The target is a transcriptional regulator of the Spx/MgsR family: MIKVYGITTCGSVKKALSFFKAKVIPYSFVDLKTTQISEETLEEWLSKQPLLRLFNTKGTKFKTLNLSKELSDEAKKEWLLKEQLLFKRPIVECEDGALLVGFDEELYLRTFSS

The starting binder is a 124-residue nanobody (VHH): QVQLVESGGGLVQPGGSLRLSCAASGFTNSLYALGWFRQDPGKEREFVAALAWSDGRTAYADSVKGRFTISRDNAKNTLYLQMNNPKPEDTAVYYCARSLLFSRLYNPSKVKYWGQGTQVTVSS

Here is the predicted structure of the unmutated complex.
Amino acid sequence: MIKVYGITTCGSVKKALSFFKAKVIPYSFVDLKTTQISEETLEEWLSKQPLLRLFNTKGTKFKTLNLSKELSDEAKKEWLLKEQLLFKRPIVECEDGALLVGFDEELYLRTFSS
Amino acid sequence: QVQLVESGGGLVQPGGSLRLSCAASGFTNSLYALGWFRQDPGKEREFVAALAWSDGRTAYADSVKGRFTISRDNAKNTLYLQMNNPKPEDTAVYYCARSLLFSRLYNPSKVKYWGQGTQVTVSS
């Protein structure tokens, strides 16, 4: 089962969900506002994607928290577990184990089209 | 798979020196921290020192500050503990440990990956 992590008000998440619905691709949605991911999940994601790709420096939460773009890798990891709206969205766990970050229509077409 | 293999333990005289090594393998990135714990029989594992792999940040237990030095060799994926001026109180089994978060290395119950341990005996 494809899992899509995000929040429903995010434009990129809306695009990803619309893509899956239009293609009739089954998925489950995990709402980052209400579901806490584990440290083990973050470790698994970091085995598949670099920390820089997962950490959103351009979103509202980063700005509201007045965080530095020069945060250390340790501080970024701590912040992601403390404040999940700092994740880049959507995060998509594919059935084959791949992890996609953000919405990219061309990549989604290559990944999910037969 | 994650593997931690300690070496370098043995008998050392007070005031001498000994270097422990921990060869680490099975990692896909450098976003982890490694550390040393030690354990007396019948007691819980005790924090000794830790190092964040990506930037080299270190921490030490007060009991070893100024005597022990934690270091790394990035090319060999090897962690070291240089034990200078050891005391009989430093006699213990020393364990290499690994965590995603540096802060987890202060709490042995939160550590998932351990080596087999290596005995250090400081003679009287």

The site is a largely helical, acidic surface. In the starting complex, the binder's CDR3 meets target E39, L42, E43, E74, K77 and E78, while CDR1 lies against target L46, L51, D73 and K77. Residues are numbered sequentially along each chain, not by an antibody scheme. All structures and binding effects here are computed predictions, not experimental findings.

## Candidate 1: S103P

Introduced into CDR3, S103P is a large setback for predicted binding. Binder S103 hydrogen-bonds to target E78, and with proline there the binder has no reliable placement. Proline removes the hydroxyl and constrains the backbone, and either could be responsible. The starting design remains the incumbent, the best design so far.

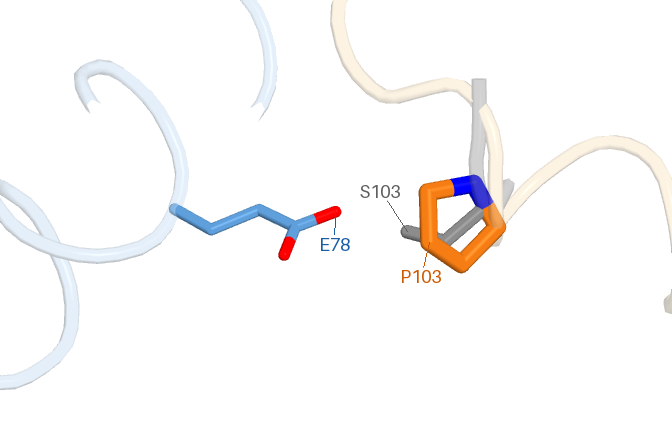
S103P beside target E78, with the old side chain in gray, the new one in orange and the target in blue. These views use one predicted model apiece and draw its polar contacts as dashes; the description keeps to bonds found in a majority of the models.

## Candidate 2: K112R

Computationally, the binder carrying K112R in CDR3 binds comparably to the incumbent. The lysine has no persistent target contact, whereas arginine rests against target E40 and forms salt bridges with E40 and E43. The contacts do not explain why this brings no gain, and the mutation is not carried forward.

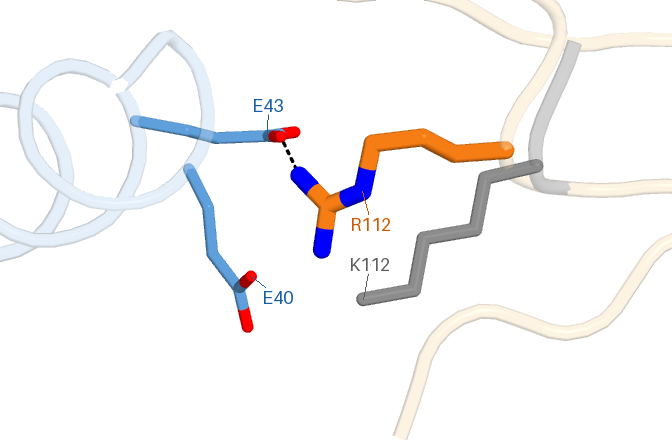
K112R with target E40 and E43.

## Candidate 3: A52K and L100K

After A52K in CDR2 and L100K in CDR3, the modelled interface is plausibly much less stable. Binder A52 only grazes target E74, but L100 sits against L42, E43 and K77, with a backbone hydrogen bond to K77. The candidate cannot be placed with confidence. Burying a charge at position 100 may be costly, though neither mutation is isolated. Both are dropped.

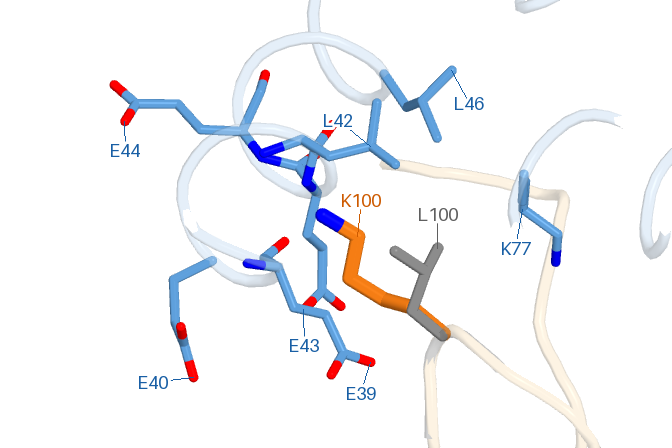
L100K laid onto the earlier design's pose, among target E39, E40, L42, E43, E44, L46 and K77.

## Candidate 4: Y32F

Carrying Y32F in CDR1, the nanobody is predicted to bind about as well as the incumbent. Either ring only brushes target K77, which suggests that the tyrosine hydroxyl contributes little here. The incumbent keeps Y32.

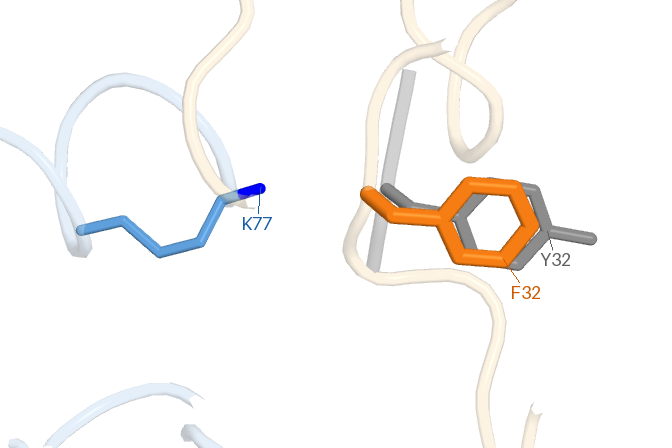
Y32F next to target K77.

## Candidate 5: L31E and Y113K

Scoring of L31E in CDR1 with Y113K in CDR3 places predicted binding far below the incumbent's. Binder L31 nestles against target L46, L51 and D73, while Y113 hardly reaches E43. No dependable pose emerges for the pair. A carboxylate would plausibly suit neither those leucines nor the acidic D73, but Y113K may share the blame. Neither is kept.

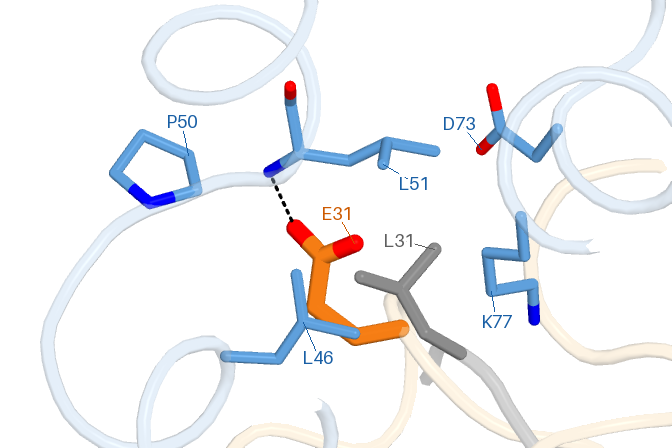
L31E among target L46, P50, L51, D73 and K77.

## Candidate 6: F102R and R104S

Introduced together into CDR3, F102R and R104S improve predicted binding. Binder R102 retains the backbone hydrogen bond to target E74 without the phenylalanine's packing, and S104 replaces a salt bridge to E39 with a hydrogen bond. Target E39 also gains hydrogen bonds from the backbones of binder L100 and L101, plus packing from L100. The smaller serine may let the loop settle around this carboxylate, although the mutations cannot be credited separately. This candidate becomes the incumbent.

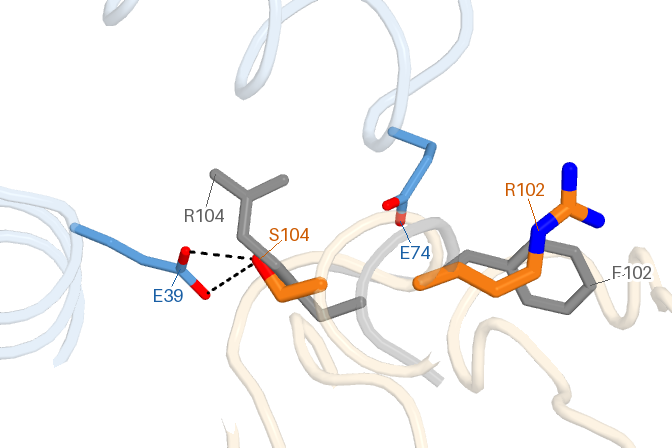
F102R and R104S with target E39 and E74.

## Candidate 7: L101F

Computationally, the binder carrying L101F in CDR3 binds less favorably than the incumbent. Phenylalanine keeps the leucine's packing against target E39, K77 and E78 and reaches L81, while binder S54 gains a hydrogen bond to E74. However, the backbone bonds from positions 100 and 101 to E39 and from R102 to E74 disappear, as does L100's contact with L46. The ring seems to gain surface at the expense of the loop's seating, and L101 stays.

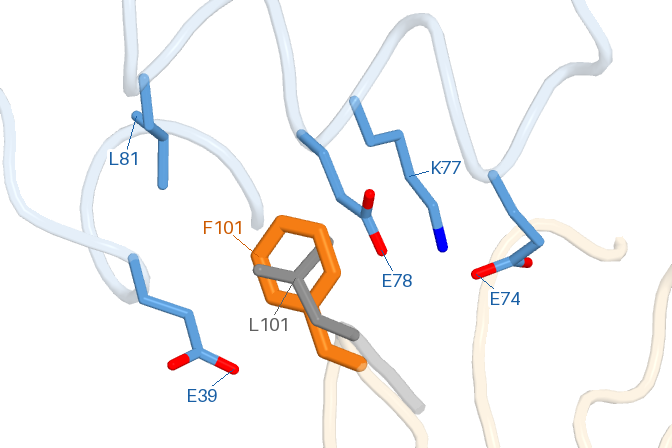
L101F among target E39, E74, K77, E78 and L81.

## Candidate 8: T28V, R98F and L100F

With T28V in CDR1 and R98F and L100F in CDR3, the modelled interface is plausibly far less stable. Binder V28 makes closer contact with target S47, but F98 forfeits the salt bridge to E43. F100 occupies the leucine's patch yet leaves target E39, which also loses its hydrogen bonds to binder L101 and S104. These polar losses probably outweigh any added packing, and all three mutations are discarded.

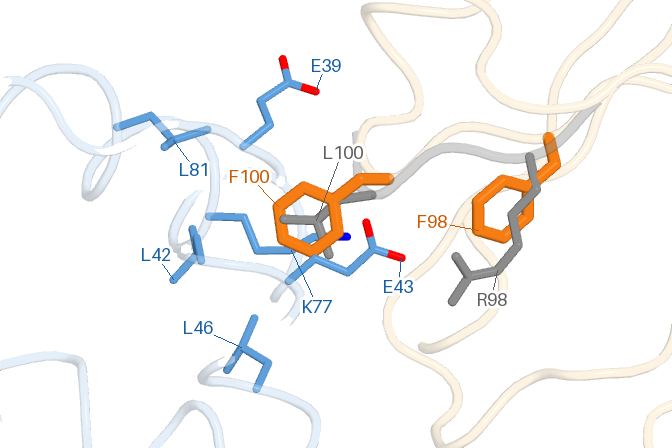
L100F and R98F with target E39, L42, E43, L46, K77 and L81.

## Candidate 9: Y32W and S99M

Carrying Y32W in CDR1 and S99M in CDR3, the nanobody is expected to bind much more weakly than the incumbent. Binder Y32 and S99 only skim target K77 and E39 respectively, yet enlarging both leaves the binding pose uncertain. The original contacts do not explain this, though crowding within the binder is possible. The incumbent stands.

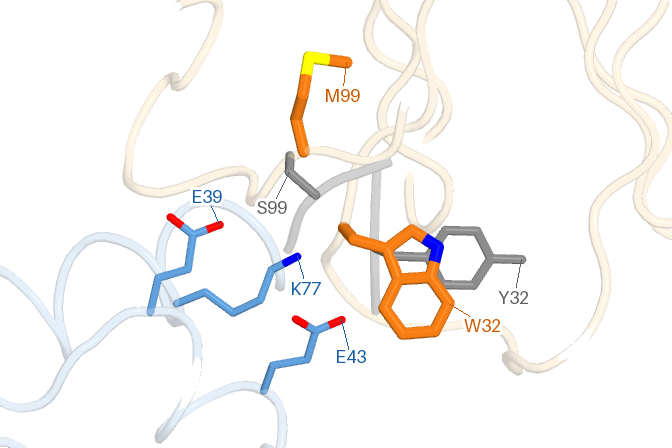
Y32W and S99M laid onto the earlier design's pose, with target E39, E43 and K77.

## Candidate 10: K112R

Scoring of K112R, now alongside R102 and S104, places predicted binding above the incumbent's. In this background binder K112 forms a salt bridge with target E40, whereas arginine lies along E40 and bridges to E43. Its broad guanidinium group suits this acidic patch. Since the same mutation is neutral in the starting design, its value appears to depend on the rest of CDR3. R112 joins the incumbent.

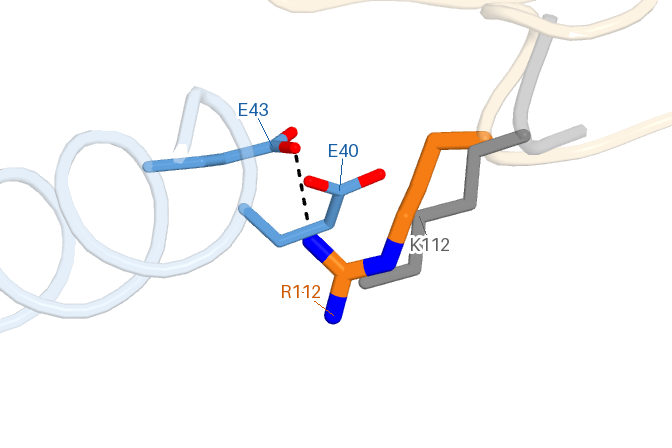
K112R beside target E40 and E43.

## Candidate 11: Y32D and R112Q

Introduced together, Y32D and R112Q are a severe setback for predicted binding, and no convincing complex results. Glutamine cannot reproduce binder R112's salt bridge to target E43, and aspartate replaces a ring in light contact with K77. Both make the binder more negative against an acidic site, a plausible shared cause. Neither is retained.

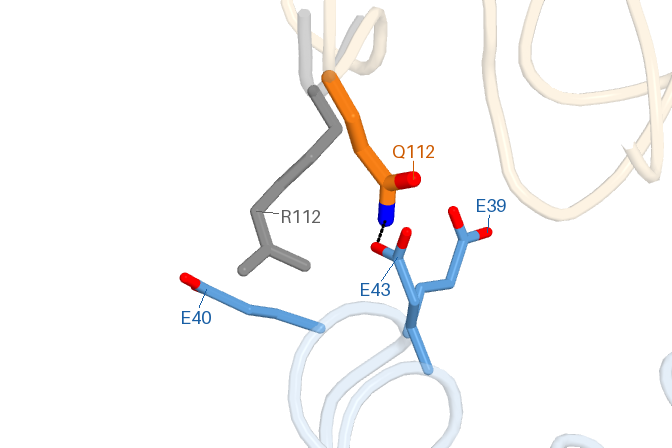
R112Q with target E39, E40 and E43.

## Candidate 12: S54Y and R112K

Computationally, the binder carrying S54Y in CDR2 and R112K in CDR3 binds far less favorably than the incumbent. Its position on the target is unresolved. Restoring lysine undoes the arginine's gain at target E40 and E43, and tyrosine may be too bulky where binder S54 just reaches D73. The incumbent is unchanged.

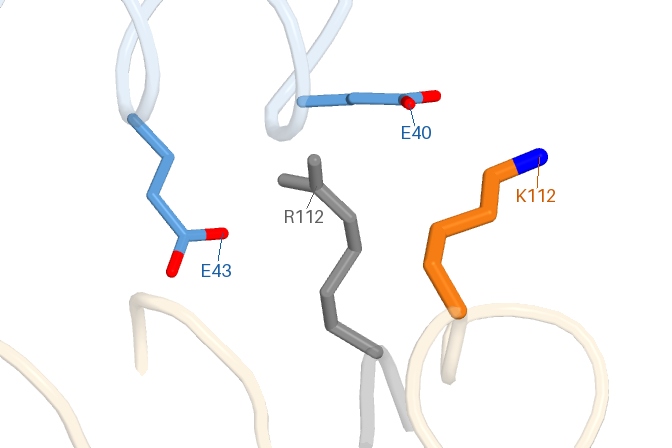
R112K with target E40 and E43.

## Candidate 13: L31W

After L31W, the modelled interface is plausibly much less stable. Tryptophan preserves the leucine's contacts with target L46, L51 and D73 and its backbone hydrogen bond to K77. The losses lie elsewhere: binder N29 no longer bonds to the backbone of L46, and L100 loses both its L46 packing and its backbone bond to E39. The larger ring probably wedges neighboring residues away from the target, so L31 stays.

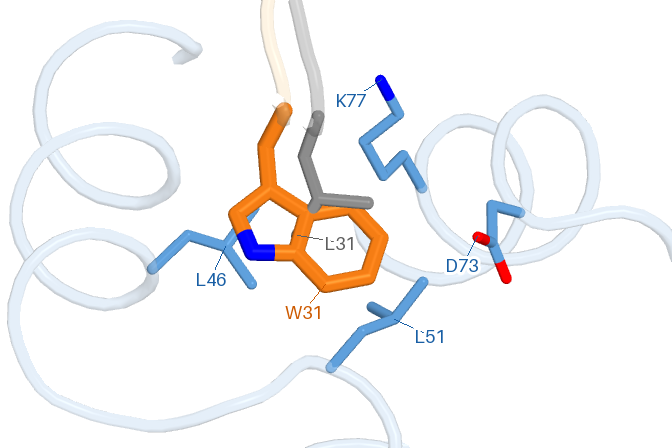
L31W among target L46, L51, D73 and K77.

## Candidate 14: T28H and R112Y

Carrying T28H and R112Y, the nanobody is predicted to be a far weaker binder than the incumbent. Neither new side chain holds a lasting target contact. Binder T28's light touch on target S47 goes, along with R112's hold on E40 and E43 and L31's contact with L51. The lost salt bridge is a likely contributor, though it is not isolated. Both mutations are dropped.

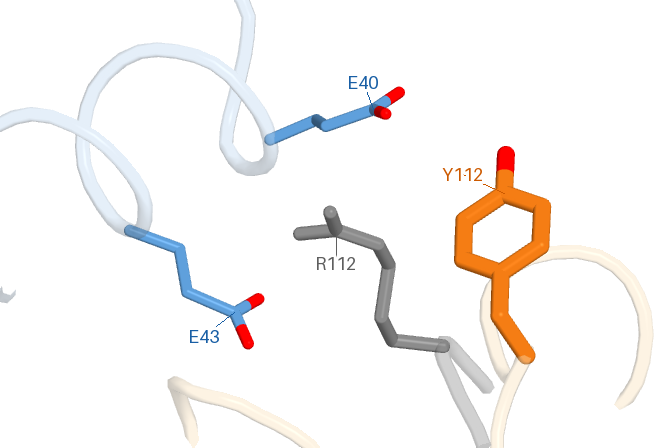
R112Y with target E40 and E43.

## Candidate 15: L100G

Scoring of L100G puts predicted binding far below the incumbent's. Binder L100 fits among target E39, L42, E43, L46 and K77, and its backbone bonds to E39 and K77. With glycine, no trustworthy pose remains. Removing the side chain probably empties a central hydrophobic contact and loosens the loop. The leucine is retained.

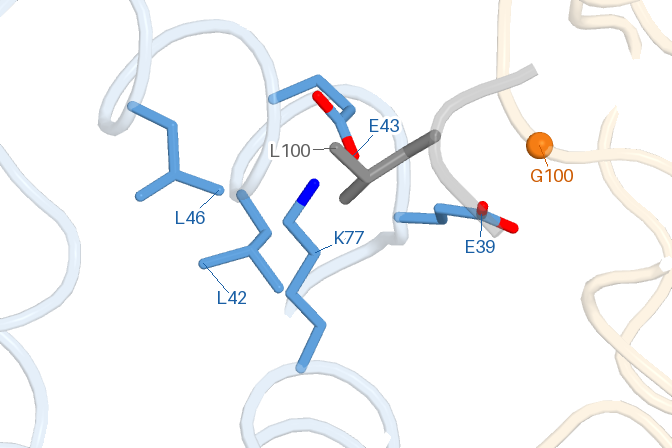
L100G among target E39, L42, E43, L46 and K77.

## Candidate 16: L31Y and S104G

Introduced into this binder, L31Y and S104G are a large setback for predicted binding. Y31 contacts target L46, P50 and L51 and hydrogen-bonds to the L51 backbone, but gives up D73 and K77. Binder A52 gains contact with E74. Meanwhile target E39 loses its hydrogen bonds to positions 100, 101 and 104, and binder L100 leaves L46. Some of these losses echo L31W, suggesting excess bulk, though the missing serine hydroxyl may also matter. Neither mutation is kept.

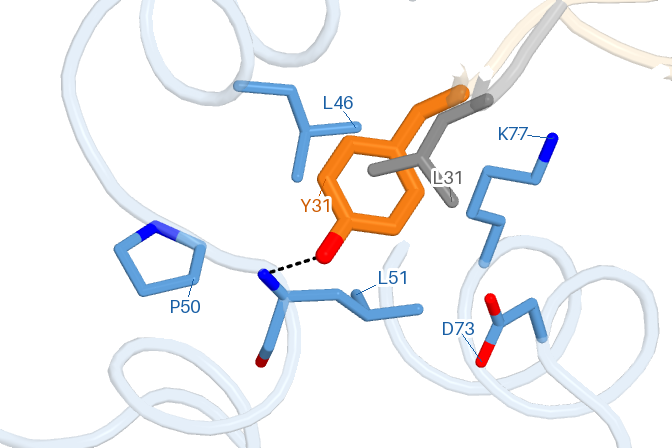
L31Y among target L46, P50, L51, D73 and K77.

## Candidate 17: Y32F, D55E and R57S

With Y32F in CDR1 and D55E and R57S in CDR2, the modelled interface is plausibly more stable. Binder D55 only grazes target S72, whereas the longer E55 lies against E74 and hydrogen-bonds to its backbone. Binder A52 now meets E74 too, and S54 bonds to D73. F32 still brushes K77, and position 57 has no steady contact before or after. Closer CDR2 engagement may explain the gain, but no single mutation can claim it. All three are carried forward.

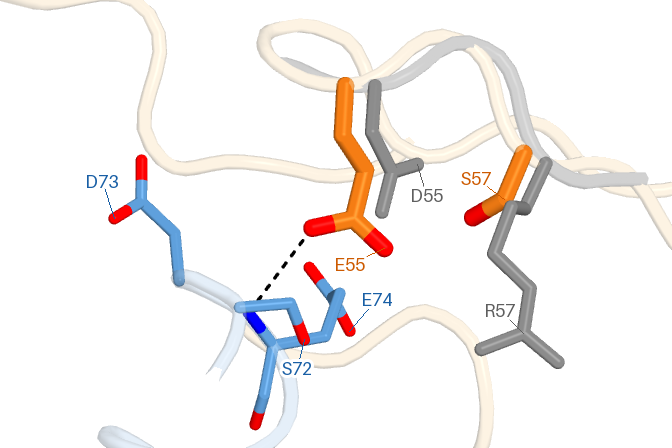
D55E and R57S with target S72, D73 and E74.

## The resulting design

Candidate 17 is the best design overall: QVQLVESGGGLVQPGGSLRLSCAASGFTNSLFALGWFRQDPGKEREFVAALAWSEGSTAYADSVKGRFTISRDNAKNTLYLQMNNPKPEDTAVYYCARSLLRSSLYNPSKVRYWGQGTQVTVSS

It differs from the start by Y32F, D55E, R57S, F102R, R104S and K112R. Its predicted binding is far better, and its interface is modelled with confidence.

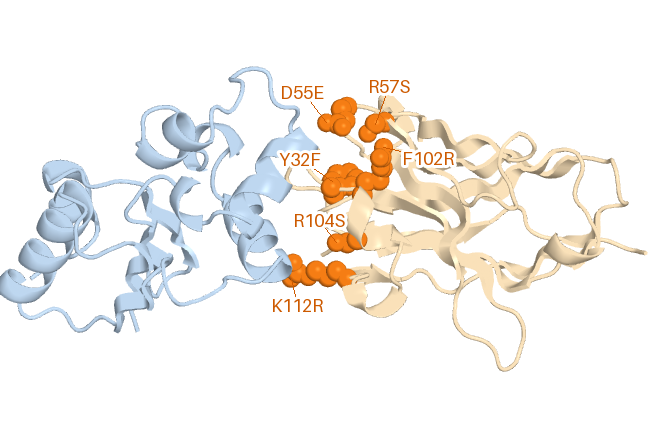
The final complex, with the target in pale blue, the binder in pale orange and side chains that differ from the start as orange spheres.

## What this target wants

The predictions favor leucine at binder positions 31, 100 and 101. L31 covers target L46 and L51, L100 fits among L42, L46 and K77, and L101 lies along K77 and E78. Around them, the favored design offers polar partners to the target's acids: R98 and R112 for E43, S103 for E78, and S104 with the CDR3 backbone for E39. Binder N29 holds the L46 backbone, while small A52 and S54 and the longer E55 engage target D73 and E74.

The predictions argue against aromatic replacements for the leucines, which repeatedly accompany lost backbone bonds to target E39, and against glycine at 100 or proline at 103. Charges at 31 or 100 and loss of arginine at 98 or 112 also look unfavorable, although that evidence comes from combined mutations. Added contacts appear worthwhile only when CDR3 stays seated around E39.